User: The target is the ATP synthase epsilon chain from a Leptospiraceae bacterium.

Target sequence: MAEGEHKDKTIHLSIVSPAALLYENEVKYAQVPVHDGLIGVLPGHAAYISMLGWGMLTLHDKLGVSKFVIDGGFLEIAPDRITVLANHAENLDDVDQETAEKNLEEALLLPAYGEVAMQVREQRIAAARTRLNALKDK

Starting minibinder: SLKERDKEEQREFHKMVQASIDRHKAQVRARGGDPKLLGMLDEFEERVNRIFADKAIEIDEFFAALNN

In silico complex, binder last:
């Protein structure tokens, strides 16, 4: 309740992509996808910077739980804020299953000859699968 | 030495983060140059530069480079 952790209840968190500021508020904690799994972030977490993974970010603010799909980028934890600089991100509520399925089918047809083409194909497959997996856990 | 190698890896990670910031700014500008987003990216850039200058932070750059 408002009496339990009077001083260290929340920290400012923002989720930013090239398209939009997707979230900006005080959070009680967040689970953020990084390259080797999920990192749990509470107020007072040590300073930290890492690459984001592909996956679902879950956050808890005073209004409840929000979930975002993150397609890589960088995570910064500073004394007074957490910044999720996502290459691409969207609220899970806006993810459409039929679109994600179509995107996966199209990505599987992309050419894989050459390092650049393979990287594009792999990233598109990963992004689509991330969304389909996130929708299963919705 | 190991210390020299660690410093080079941190420099390379800093370059990766800076390149990502530059790409994000370019993409924001291509979408109309939202001043709030550009301002947030400028502030993020300043904080990142301080982090790498202060060397008082855990950097997970090595593992991220190996996994990409």
């Amino acid at each position: 309740m408002a009496e339990g952790e009077h001083k260290d209840k929340t920290i400012h968190l923002s989720i930013v992509s090239p398209a939009a500021l997707l979230y900006e508020n005080e959070v009680k904690y967040a689970q953020v996808p990084v390259h080797d799994g999920l990192i749990g972030v509470l107020p007072g977490h040590a300073a930290y910077i890492s690459m984001l993974g592909w996956g679902m970010l879950t956050l808890h603010d005073k209004l409840g739980v929000s979930k975002f799909v993150i397609d890589g980028g960088f995570l910064e934890i500073a004394p007074d804020r957490i910044t999720v600089l996502a290459n691409h991100a969207e609220n899970l509520d806006d993810v459409d299953q039929e679109t994600a399925e179509k995107n996966l089918e199209e990505a599987l047809l992309l050419p894989a000859y050459g390092e650049v083409a393979m990287q594009v194909r792999e990233q598109r497959i990963a992004a689509a699968r991330t969304r389909l997996n996130a929708l299963k856990d919705k | 030495s190991l210390k020299e190698r660690d410093k080079e890896e941190q420099r390379e990670f800093h370059k990766m983060v800076q390149a990502s910031i530059d790409r994000h700014k370019a993409q924001v500008r291509a979408r109309g140059g939202d001043p709030k987003l550009l301002g947030m990216l400028d502030e993020f850039e300043e904080r990142v530069n301080r982090i790498f200058a202060d060397k008082a932070i855990e950097i997970d750059e090595f593992f991220a480079a190996l996994n990409n």

All structures and binding effects here are computed predictions, not measurements.

What does I59E+A64Y do in the binder?

Model: Predicted affinity decreases. Neither I59 nor A64, late in helix 2, has a steady contact with the target, and the variant cannot be placed reliably. The contacts do not explain the loss, and neither change can be blamed alone.

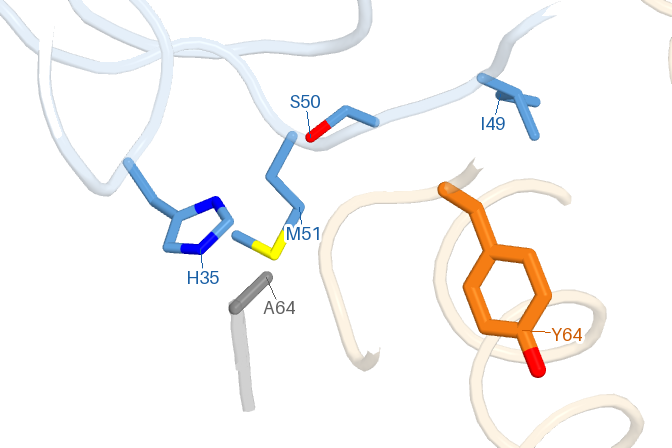
A64Y is overlaid on the earlier pose near target H35, I49, S50 and M51, with the old side chain gray, the new one orange and target residues blue. Dashes in these pictures mark polar contacts in a single prediction; the description keeps to bonds found in a majority of the models.

User: What about E58Q?

Model: Predicted affinity stays about the same, so the starting design is kept. Binder E58, on helix 2, only grazes target A47, Y48 and I49, and the neutral glutamine makes no lasting contact. This charge seems to matter little.

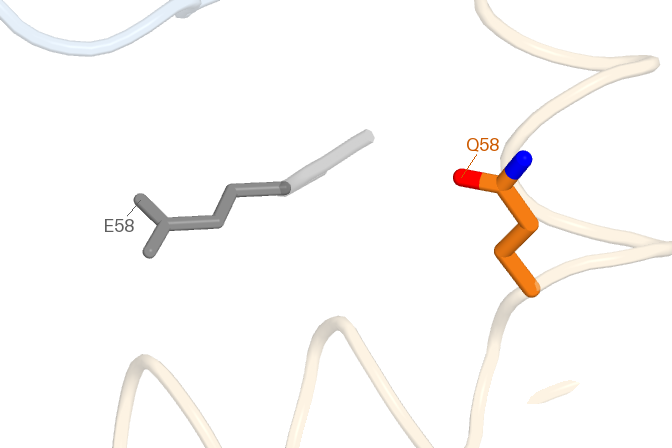
E58Q is shown with the old binder overlaid on the new pose and no target residue close enough to draw.

User: How does F13L fare?

Model: The modelled interaction gets stronger, making this the best design so far. On binder helix 1, F13 rests against target I49, S50 and F74, whereas leucine only brushes I49 and F74. Reduced contact does not itself explain a gain, though a smaller hydrophobic side chain may let the helix settle more comfortably.

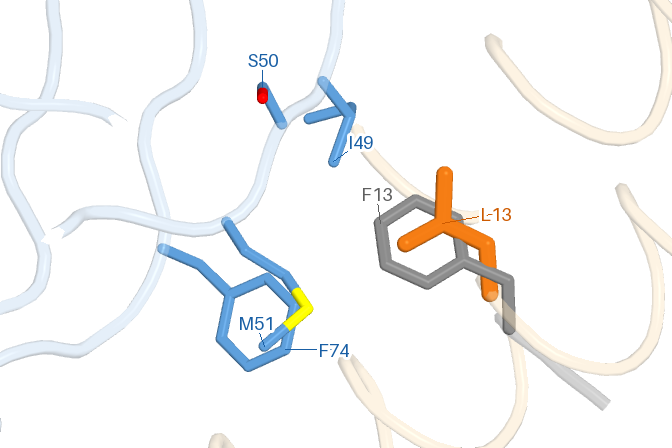
F13L is shown beside target I49, S50, M51 and F74.

User: With L13 in place, what does V17Y do?

Model: Predicted affinity decreases sharply. Binder V17, a helical turn from L13, lies against target F74, and with tyrosine there is no dependable bound arrangement. The large ring probably overfills a space suited to valine.

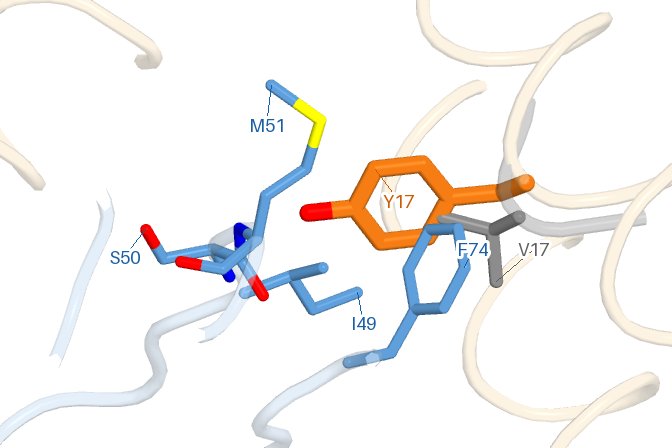
V17Y is shown with target I49, S50, M51 and F74.

User: And V28A?

Model: This variant is more likely to bind, by the model, and becomes the best design so far. Binder V28, on helix 1, sits against target P18, which alanine hardly reaches. Elsewhere, binder L13 now packs against target F74, while binder H24 and L37 lose their packing with target A86 and L21, respectively. The shorter side chain may allow a favorable shift of the whole binder.

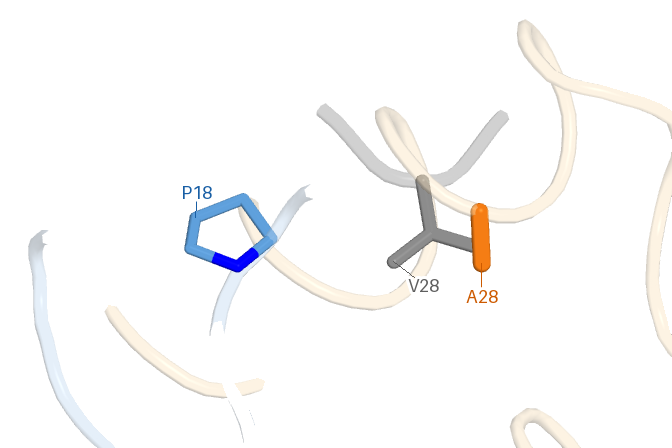
V28A is shown next to target P18.

User: What happens when K36L is added to F13L+V28A?

Model: The modelled interaction gets much weaker. Binder K36, early in helix 2, lies along target L21 and forms a salt bridge with target E24. Leucine is hydrophobic but cannot pair with that charge, which may be why the variant has no reliable placement.

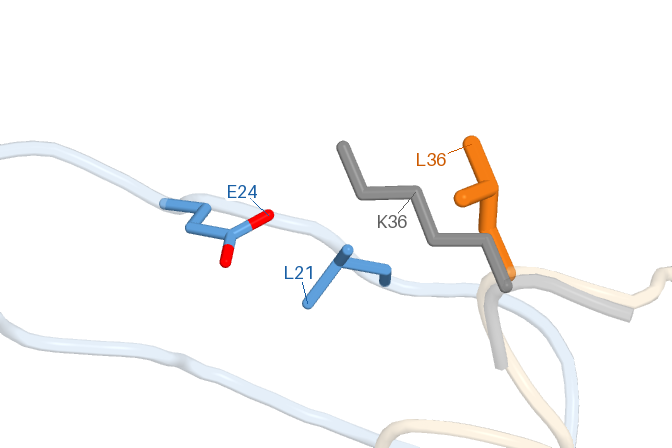
K36L is shown with target L21 and E24.

User: What about L37V, next door?

Model: Predicted affinity decreases. Both leucine and valine at this helix 2 position touch target A20, so the contacts offer no explanation. Valine branches close to the backbone and favors helices less than leucine does, which could contribute.

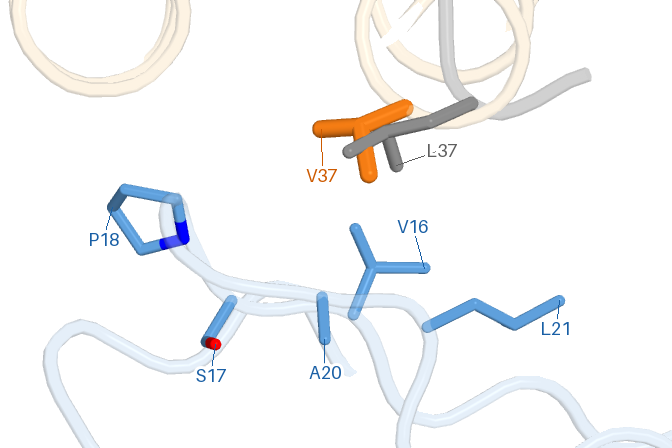
L37V is shown among target V16, S17, P18, A20 and L21.

User: And L37I?

Model: The modelled interaction is weaker here too, so L37 stays. Isoleucine keeps the contact with target A20 and matches leucine in size, but branches like valine. Together, these variants suggest that shape or helix preference matters more than volume.

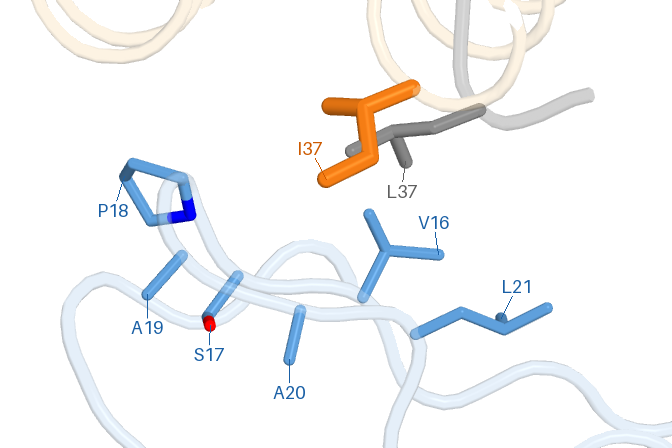
L37I is shown beside the target stretch from V16 to L21.

User: What does R47K do?

Model: By the model, the variant is far less likely to bind. Binder R47, on helix 2, forms a salt bridge with target E76, hydrogen bonds to target T83 and leans on target R81 despite their like charges. Lysine gives no trustworthy pose. It keeps the charge, but probably cannot reproduce the reach and hydrogen bonding of arginine's flat guanidinium group.

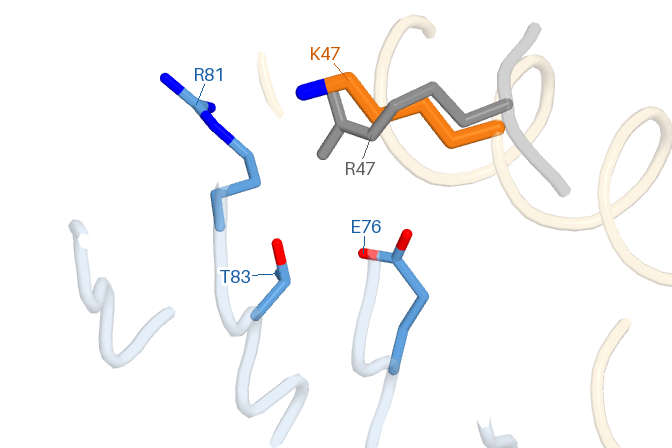
R47K is shown with target E76, R81 and T83.

User: How does P35K turn out?

Model: There is a large decrease in predicted affinity. Binder P35 has no steady target contact and the variant's placement is uncertain, so contacts do not explain it. Proline may help start helix 2 and position its neighbors K36 and L37.

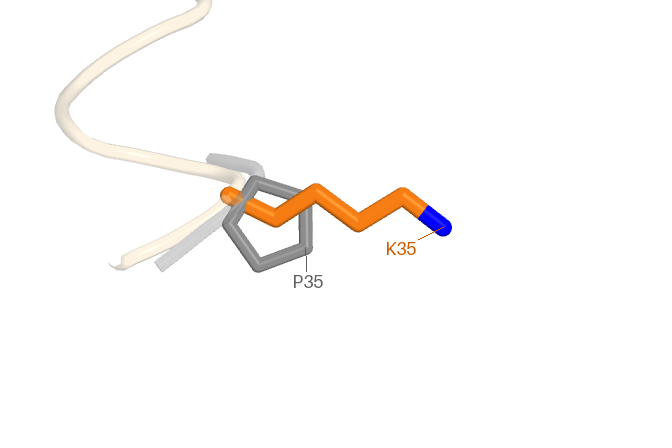
P35K is shown with no target residue near enough to draw.

User: What about R47W?

Model: The modelled interaction becomes far weaker, with no convincing bound arrangement. Tryptophan is flat like arginine's tip, but it is bulky and cannot form the salt bridge with target E76. Taken with R47K, this suggests that the site needs both the charge and the geometry of arginine.

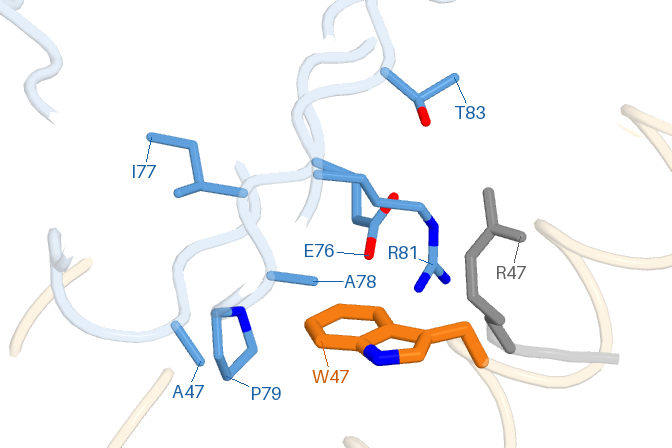
R47W is shown with nearby target residues including A47, E76, R81 and T83.

User: What is the effect of F44Q?

Model: Predicted affinity is essentially unchanged, and F44 is kept. This ring on binder helix 2 covers target E76, T83 and L85. Glutamine still touches T83 and hydrogen bonds to E76, while binder V48 gains contact with target I49. These new interactions may offset the lost aromatic packing.

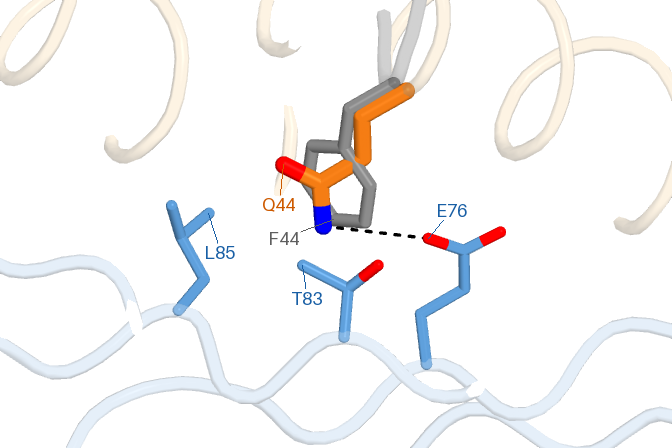
F44Q is shown against target E76, T83 and L85.

User: And R31M?

Model: Predicted affinity decreases steeply. Binder R31, late in helix 1, rests on A19 in a target loop, while methionine makes no persistent contact. No salt bridge is seen for this arginine, so its reach or its effect on the binder's own structure may be what matters.

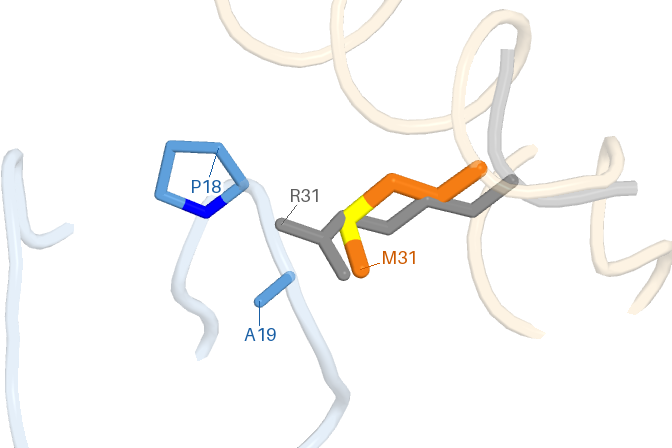
R31M is shown near target P18 and A19.

User: How does K36Q compare with the best design so far?

Model: It is much less likely to bind, by the model, and its pose is uncertain. Glutamine can hydrogen bond, but lacks the charge that binder K36 presents to target E24 while lying along target L21. Since both hydrophobic and polar neutral replacements fare poorly, the salt bridge is probably important.

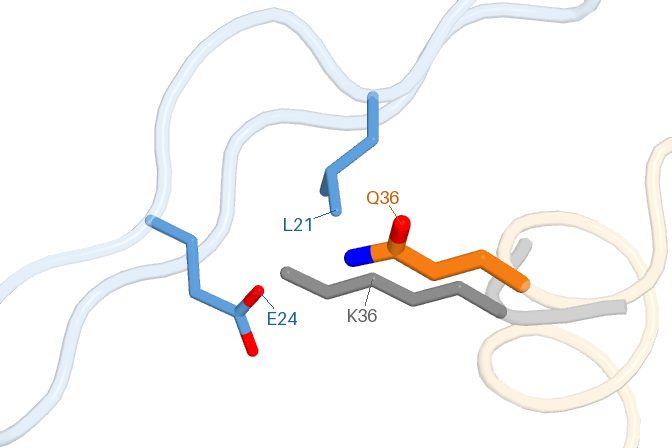
K36Q is shown beside target L21 and E24.

User: What does I21M+H24V do?

Model: The modelled interaction gets much weaker. On binder helix 1, I21 only skims target L85, while H24 nestles against target S17, P18 and L85 and hydrogen bonds to the backbone of target A86. The variant cannot be positioned with confidence. Valine's side chain cannot make that bond, a plausible cause, but the effects of the two changes are not separated.

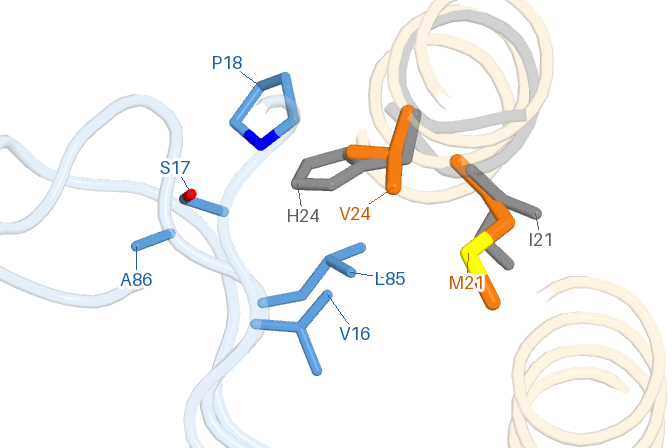
I21M+H24V is overlaid on the earlier pose near target V16, S17, P18, L85 and A86.

User: What about Q27I+A56L?

Model: Predicted affinity increases, and this becomes the best design so far. Binder position 27, on helix 1, contacts target P18 before and after, and isoleucine may better suit proline's nonpolar ring. Position 56, on helix 2, has no steady target contact as either alanine or leucine, but could act within the binder. Neither change can take the credit alone.

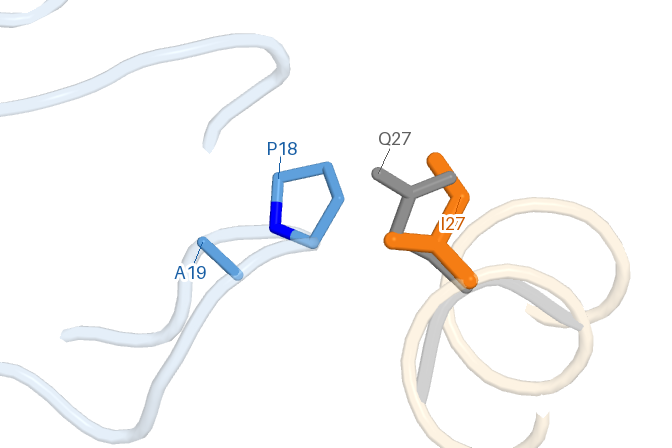
Q27I is shown with target P18 and A19.

User: With that pair carried forward, what does F52I do?

Model: The modelled interaction is about as strong as before, so F52 stays. This ring on binder helix 2 touches target I49. Isoleucine loses that contact, and binder M16 also loses its contact with target M51, suggesting that neither is essential.

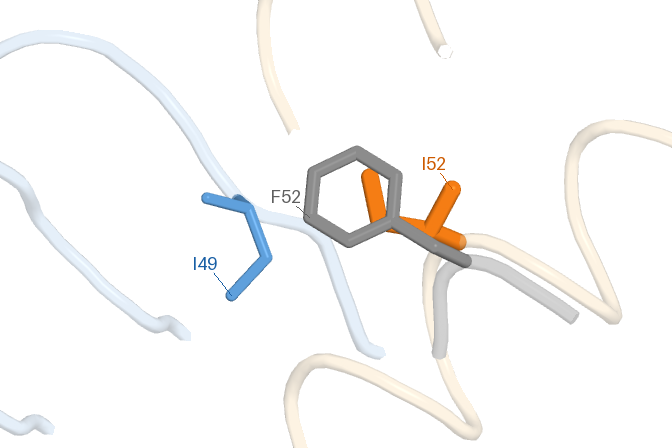
F52I is shown near target I49.

User: Which design is best overall, and what does this target want from a binder?

Model: The best carries F13L+Q27I+V28A+A56L. Its predicted affinity is far higher than the starting design's, and its interface is modelled with confidence.

Final sequence: SLKERDKEEQRELHKMVQASIDRHKAIARARGGDPKLLGMLDEFEERVNRIFADKLIEIDEFFAALNN

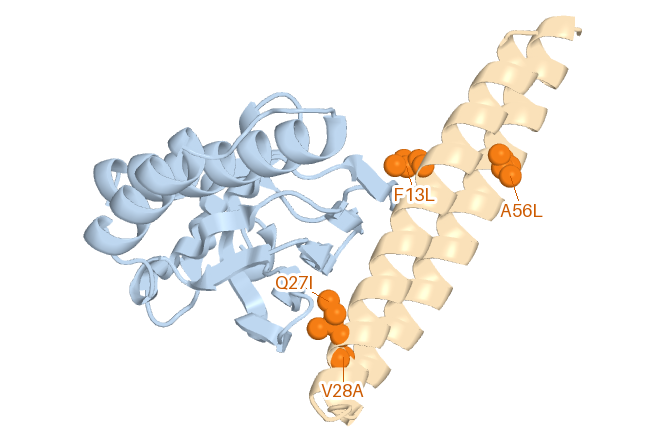
The final complex is shown with the target pale blue, the binder pale orange and the side chains of F13L+Q27I+V28A+A56L as orange spheres.

The predictions favor hydrophobic packing held between specific polar contacts. On binder helix 2, they favor lysine at 36 for target E24, arginine at 47 for target E76 and T83, leucine at 37 against target A20, and proline at 35. On helix 1, binder L13, M16, V17 and S20 gather around target F74, with aliphatic side chains preferred at 13 and 17. Near target P18 and A19, the favored binder residues are histidine at 24, which reaches the backbone of target A86, isoleucine at 27, a small alanine at 28 and arginine at 31. The evidence for 24 and 27 comes only from paired changes.

Binder positions 44, 52 and 58 tolerate the replacements tried. The predictions argue against aromatic bulk at 13 or 17, branching near the backbone at 37, a neutral residue at 36, methionine at 31, and treating lysine as interchangeable with arginine at 47.